Q: The target is a thioesterase from Bacteroidota: MTPEEIVEKMISKDSFSKWLNLDIISIKKGSCSLKTTITKEMSNGFNLSHGGICFSIADSCLAFAANSYGKISLTKSAEIKFIKMVNINDTITAKCHHSEIDKNNFNIDLINQNHEKIANFIGTVHFTNKVWS

The starting binder is: SEDERQLKLLRRTFRRKAERGEGAPYQFEEGILSLKDNRFYFTSDKTKKTRRVTDAEVLRIVE

This is the structural model for those sequences.
Amino acid sequence: MTPEEIVEKMISKDSFSKWLNLDIISIKKGSCSLKTTITKEMSNGFNLSHGGICFSIADSCLAFAANSYGKISLTKSAEIKFIKMVNINDTITAKCHHSEIDKNNFNIDLINQNHEKIANFIGTVHFTNKVWS
Amino acid sequence: SEDERQLKLLRRTFRRKAERGEGAPYQFEEGILSLKDNRFYFTSDKTKKTRRVTDAEVLRIVE
């Protein structure tokens, strides 16, 4: 299956990523770019984006990038650093790149509509022996 | 080709966004990319001028 076919299949069964309204801009083996707009339903009690929203955006971006190699891949661990507050109606872009140094590591940068980095996410995946079909 | 698949995916993404009524264009580093009548257009943030862009230009913009 191609990267595009894999991601379409993943999204078709992923009600949570659909709820996030993720718009896929680019998908290649080991990389993914996607965008979404923060809604009021995603807010915390301070009228800011819930911290879990950016974590979830980045985790989906990681999953799409890693699974695009063709093997079923699962997130093993993840770390997020929050850099800037995220407001309702902000447009967030997540960009995932595979580490050239560590084959199981992926870096995801999250940026807002003003091109400011709002978070950095580092994830480690487990590549299974199961192939997408 | 990979480029043809990427463009097909991107056109589908833009069409879905338009069908949801969430606004049409996406902001990128130097301007806004939009799709109208199956053709891509780029509006420069600096000049505010809109021009039609080639498939190759689209792929560079979204990279």

A: All structures and binding effects here are model predictions, not experimental findings.

Q: Tell me if L10I together with Q27W compromises binding.

A: Yes, predicted binding is compromised, so the starting design remains the baseline. There, L10 in the binder's first helix rests against target I25, and Q27 in its first strand makes a backbone hydrogen bond with target K35. The candidate has no reliable pose, and the effects of the branched isoleucine and bulky tryptophan cannot be separated.

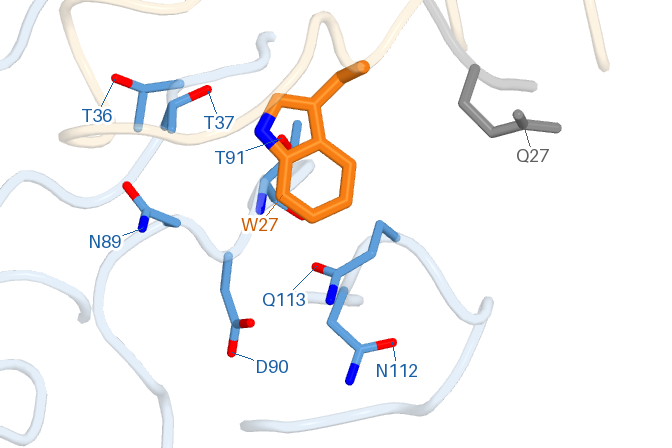
Q27W overlaid on the earlier pose near target T36, T37 and N89, with the old side chain gray, the new one orange and target residues blue. Each close-up shows one of several predicted models, with close polar atoms joined by dashes; only those that persist from model to model count as bonds in the text.

Q: Where does the R12K candidate land relative to the baseline?

A: On par in the predictions, and the edit is not kept. Either positive side chain at this helix position forms a salt bridge with target E8. Elsewhere, binder Q6 gains a hydrogen bond to target S26, while binder E29 loses its backbone bond to target H115.

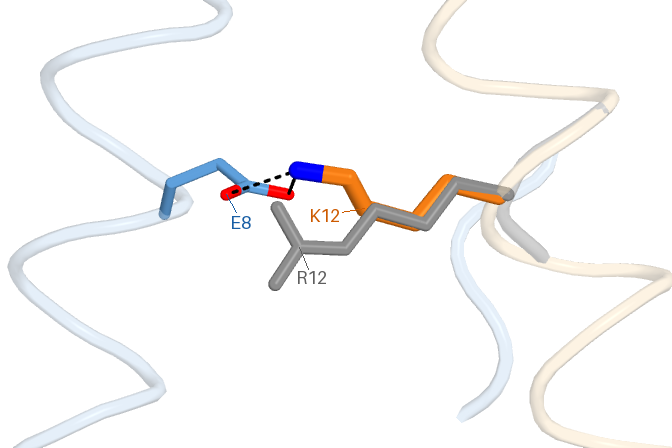
R12K beside target E8.

Q: I'm curious whether Y26M leaves the target bound more firmly than the baseline does.

A: No, less firmly, according to the model. Y26, on the binder's strand, lies against target D23, I25 and K35 and hydrogen-bonds to D23. The methionine candidate cannot be placed with confidence; a flexible chain may be a poor substitute for a flat ring.

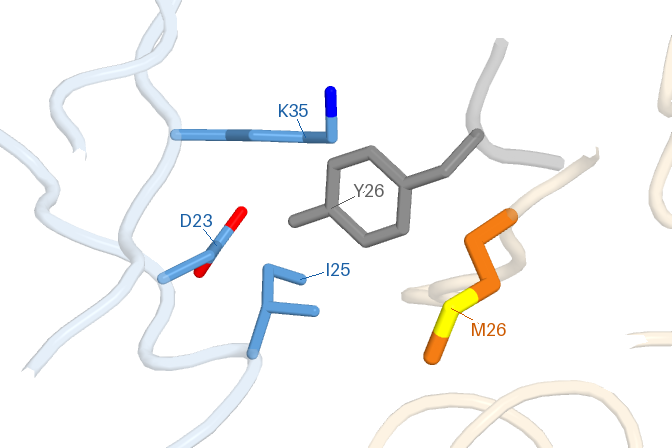
Y26M overlaid on the earlier pose, with target D23, I25 and K35.

Q: Would you expect Y26F to loosen the binder's hold?

A: No, it is predicted to tighten it, and Y26F enters the baseline. Removing the hydroxyl costs the hydrogen bond to target D23, but the ring still meets D23, I25 and K35, and binder E29 now leans on target H115. This suggests that the ring matters more than its polar tip.

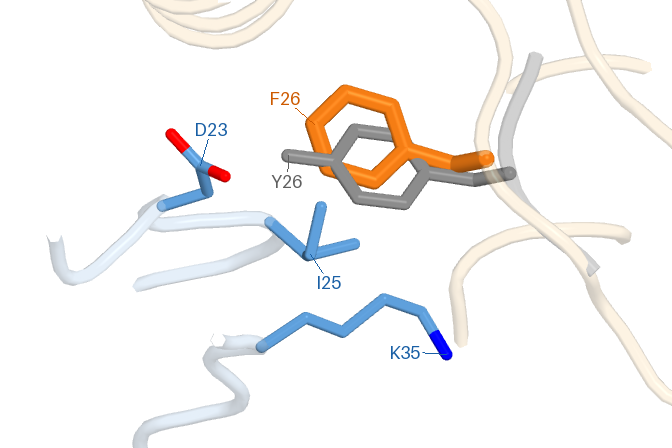
Y26F among target D23, I25 and K35.

Q: Would the E22F candidate bind more weakly than the baseline, or more strongly?

A: Far more weakly, the model predicts. Binder E22 sits in a loop close to target D23, so removing its negative charge might seem helpful, yet no dependable pose emerges. The contacts don't explain the loss.

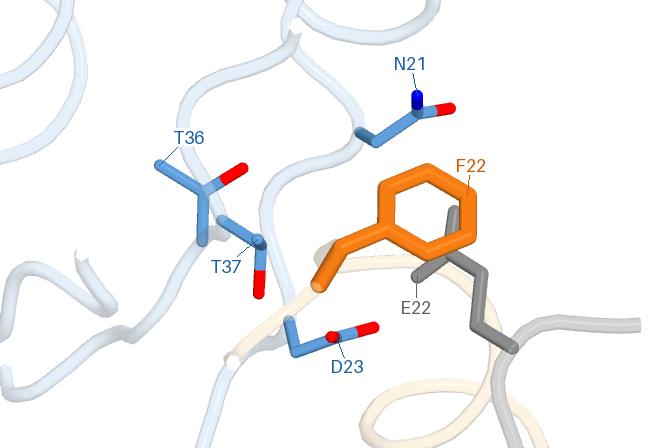
E22F superimposed on the earlier pose, near target N21 and D23.

Q: Tell me if F28Y with E29I compromises binding.

A: Yes, predicted binding suffers badly. In the baseline, binder strand residue F28 covers target I25 and K35, and the following loop residue, E29, touches target H115. The edits add a hydroxyl to the ring and make the loop greasier, but with the pose uncertain and both changed together, neither can be singled out.

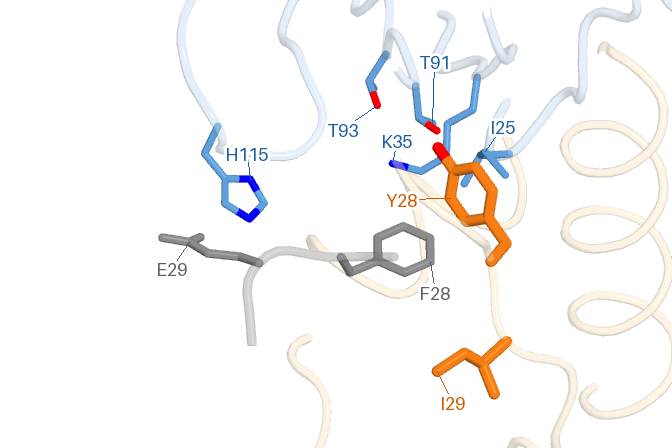
F28Y and E29I overlaid on the earlier pose, with target I25, K35 and H115.

Q: Where does a candidate with R16L and F28P land against the baseline?

A: Far below it in predicted binding. Leucine cannot replace the salt bridge from binder helix residue R16 to target E8. Proline removes the ring lying on target I25 and K35 and generally disrupts strands. Either could be responsible, and there is no trustworthy pose to inspect.

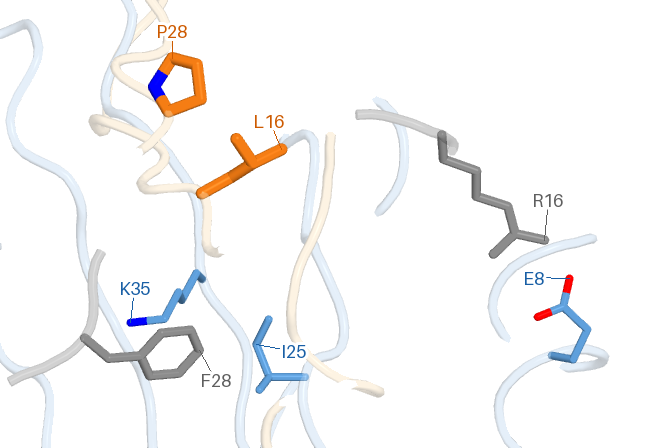
R16L and F28P placed on the earlier pose, with target E8, I25 and K35.

Q: Does L9F leave the target bound more firmly than the baseline does?

A: Yes, more firmly in the model, and L9F joins Y26F in the baseline. Leucine at this helix position touches target E4, I24 and I27; phenylalanine keeps those and reaches V7 and E8 on the target's helix. The broader packing appears to outweigh the loss of binder Q6's hydrogen bonds to target E4 and the I27 backbone.

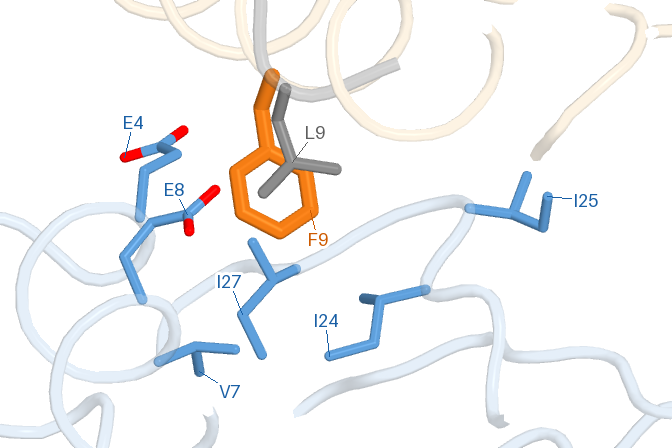
L9F with target E4, V7, E8, I24 and I27.

Q: Would you expect E22W plus E63D to loosen the hold?

A: Yes, the predicted hold loosens greatly. Binder E22 lies near the like charge of target D23, while the binder's terminal E63 only grazes target K95. The candidate's placement is unresolved. It echoes the earlier aromatic edit at position 22, although shortening E63 could contribute too.

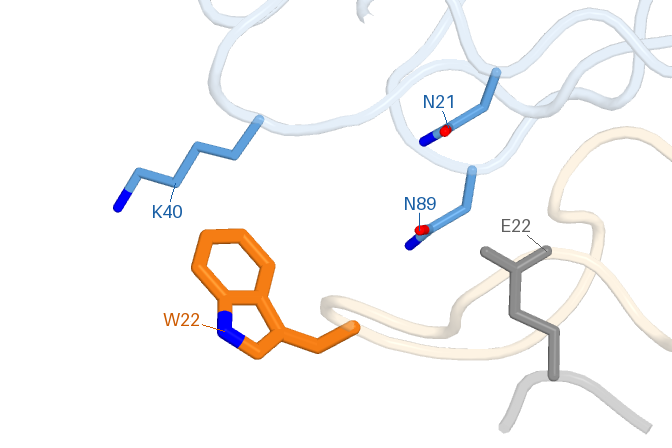
E22W overlaid on the earlier pose, with target N21, K40 and N89.

Q: Would R16Y with R20P bind more weakly than the baseline, or more strongly?

A: Much more weakly, by prediction. These binder arginines form salt bridges, R16 with target E8 and R20 with target D23. Both charges disappear, and proline may also distort the helix. The model settles on no clear pose, and each edit's share is unknown.

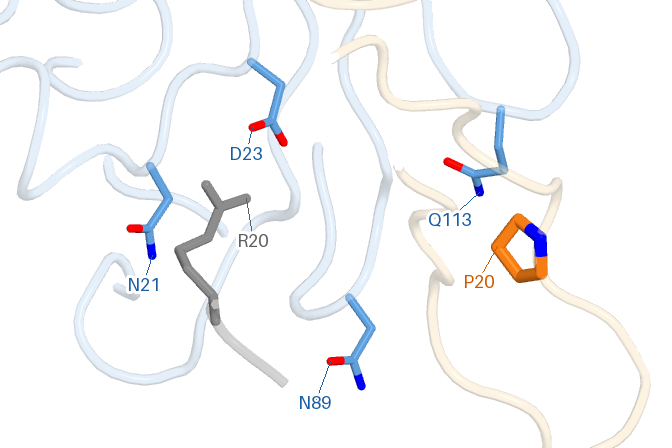
R20P superimposed on the earlier pose, near target N21 and D23.

Q: Tell me if P25Y with E29K compromises binding.

A: It doesn't; predicted binding strengthens, and both edits are carried forward. Neither proline nor tyrosine at binder strand position 25 makes lasting contact with the target. K29 keeps the packing and backbone hydrogen bond that E29 has with target H115 in the preceding baseline. Meanwhile, binder T13 loses its packing against target I24, and binder K17 its salt bridge to target D23. These contacts don't account for the gain, and neither edit can claim it alone.

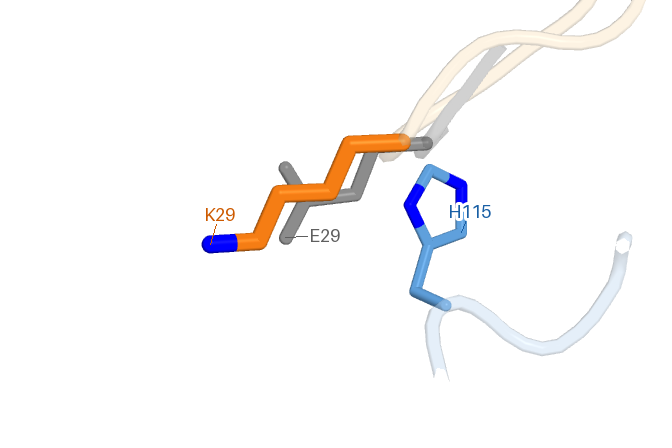
E29K beside target H115.

Q: Where does a candidate with Q6K and R16Y land relative to the baseline?

A: Below it, in the predictions. Binder Q6 rests against target K28, whereas lysine there merely brushes target E4. Further along the helix, tyrosine gives up R16's salt bridge to target E8 and finds no steady partner. Both positions lose an interaction, so either may matter.

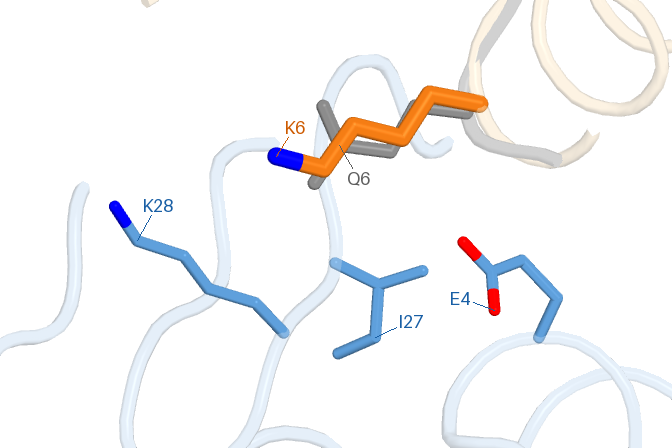
Q6K with target E4, I27 and K28.

Q: I'm curious whether E30H leaves the target bound more firmly.

A: No, about as firmly in the model, so the baseline keeps E30. Neither side chain at this binder loop position consistently touches the target, which fits the lack of change.

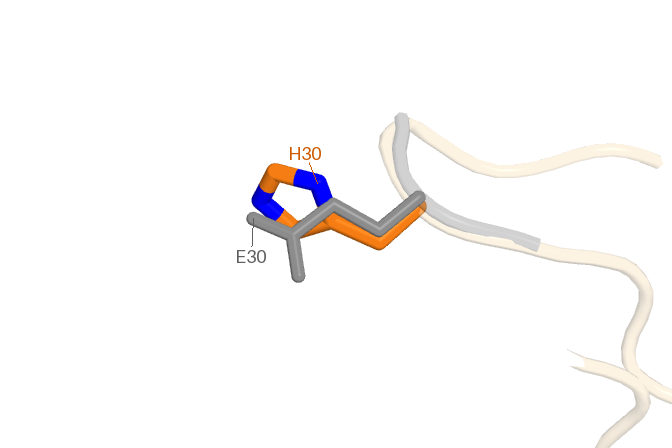
E30H, with no target residue close enough to be drawn.

Q: Would you expect R20D with F28W to loosen the hold?

A: Yes, the model has it loosening sharply. Binder R20 packs against and hydrogen-bonds to target N21, besides pairing with target D23, which an aspartate could repel. Tryptophan may also be too large for binder F28's place on target I25 and K35. Without a reliable pose or separate edits, both remain possibilities.

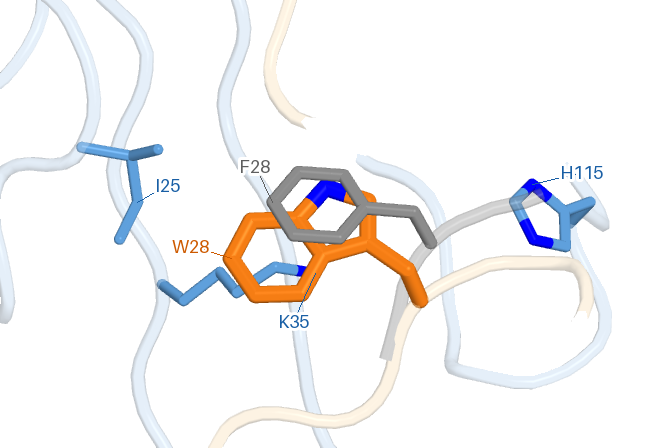
F28W with target I25, K35 and H115.

Q: Would the F26D candidate bind more weakly than the baseline, or more strongly?

A: Far more weakly is the prediction. Aspartate forms a salt bridge with target K35, and binder K17 gains one with target D23, but the ring's packing on target D23 and I25 is gone. New charge pairs apparently cannot make up for leaving that surface uncovered.

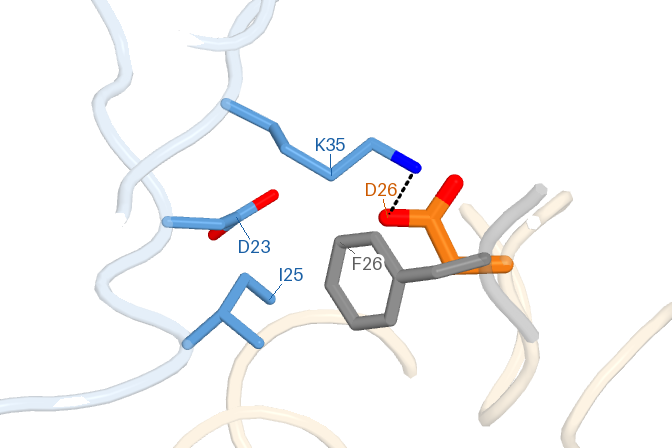
F26D among target D23, I25 and K35.

Q: Tell me if F26I compromises binding.

A: Yes, computed binding is weaker, though the drop is smaller than with aspartate. Isoleucine still touches target D23, I25 and K35, and binder R5, T13 and K17 gain packing on target E4, I24 and D23, respectively. The contacts alone don't explain the drop; a flat ring may fit this surface better than a branched chain.

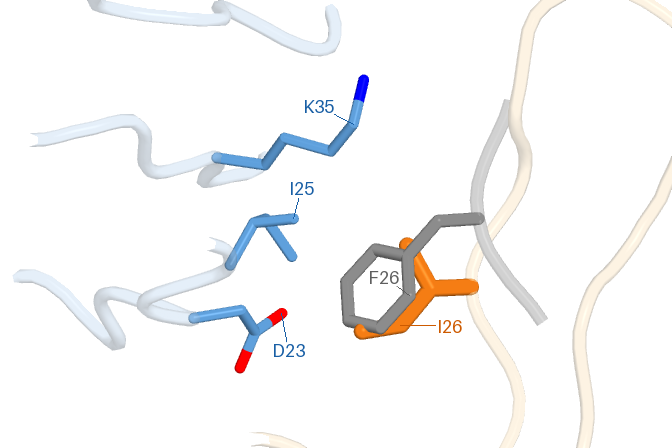
F26I beside target D23, I25 and K35.

Q: Where does the F26N candidate land against the baseline?

A: Far below it in the model. Asparagine keeps contact with target K35 but loses D23 and I25, and added packing by binder R5 and K17 does not compensate. Since asparagine is neutral, the similar result with aspartate probably reflects a small polar side chain more than charge alone.

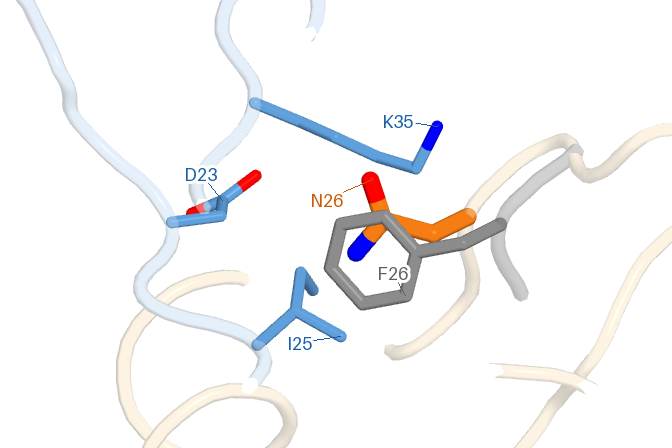
F26N with target D23, I25 and K35.

Q: Does Q6D leave the target bound more firmly than the baseline does?

A: No, it is predicted to bind much less firmly. Binder Q6 lies against target K28, and the candidate has no convincing pose. Aspartate is shorter and brings a negative charge near target E4, so lost reach or repulsion is a plausible cause.

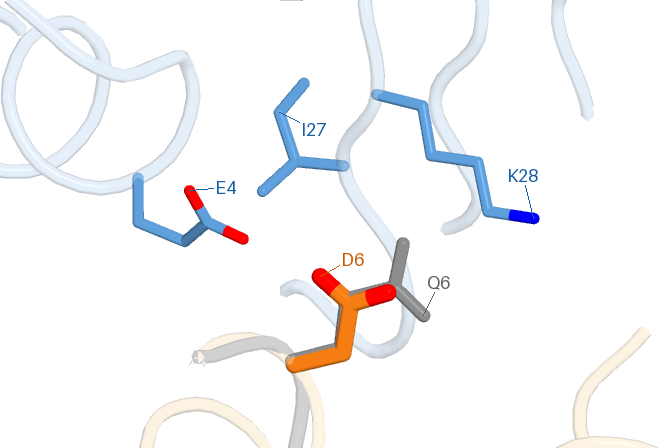
Q6D overlaid on the earlier pose, with target E4, I27 and K28.

Q: Which design comes out best overall?

A: The one carrying L9F, P25Y, Y26F and E29K. It is predicted to bind far better than the starting design, with a confidently modelled interface.

Its sequence is: SEDERQLKFLRRTFRRKAERGEGAYFQFKEGILSLKDNRFYFTSDKTKKTRRVTDAEVLRIVE

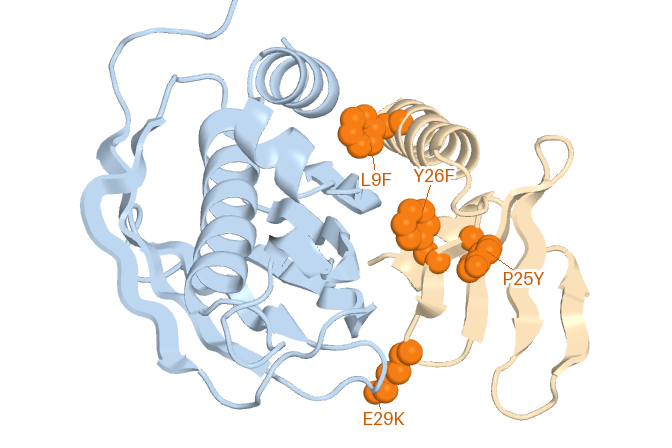
The whole final complex, with the target pale blue, the binder pale orange and side chains that differ from the start as orange spheres.

Q: What does this target want from a binder?

A: The predictions favor nonpolar cover over the target strand bearing I24, I25 and I27. The clearest evidence is for phenylalanine at binder positions 9 and 26, each tested alone. Binder L10, F28 and V62 also gather around target I25.

Around that patch, they favor positive side chains facing the target's acids: binder R5 with target E4, R12 and R16 with target E8, and R20 with target D23. Lysine serves about equally well at position 12. Hydrogen bonds involving the backbone link binder T13, Q27 and K29 to target I24, K35 and H115, respectively. Y25 and K29 are supported only as a pair.

The predictions argue against small polar residues at binder position 26 and, less strongly, methionine or isoleucine there. They also disfavor aspartate at 6 and an aromatic in place of E22, which hydrogen-bonds to target N21 in the final design. Keeping binder R16, R20 and F28 looks prudent, although every replacement of those comes with a second edit.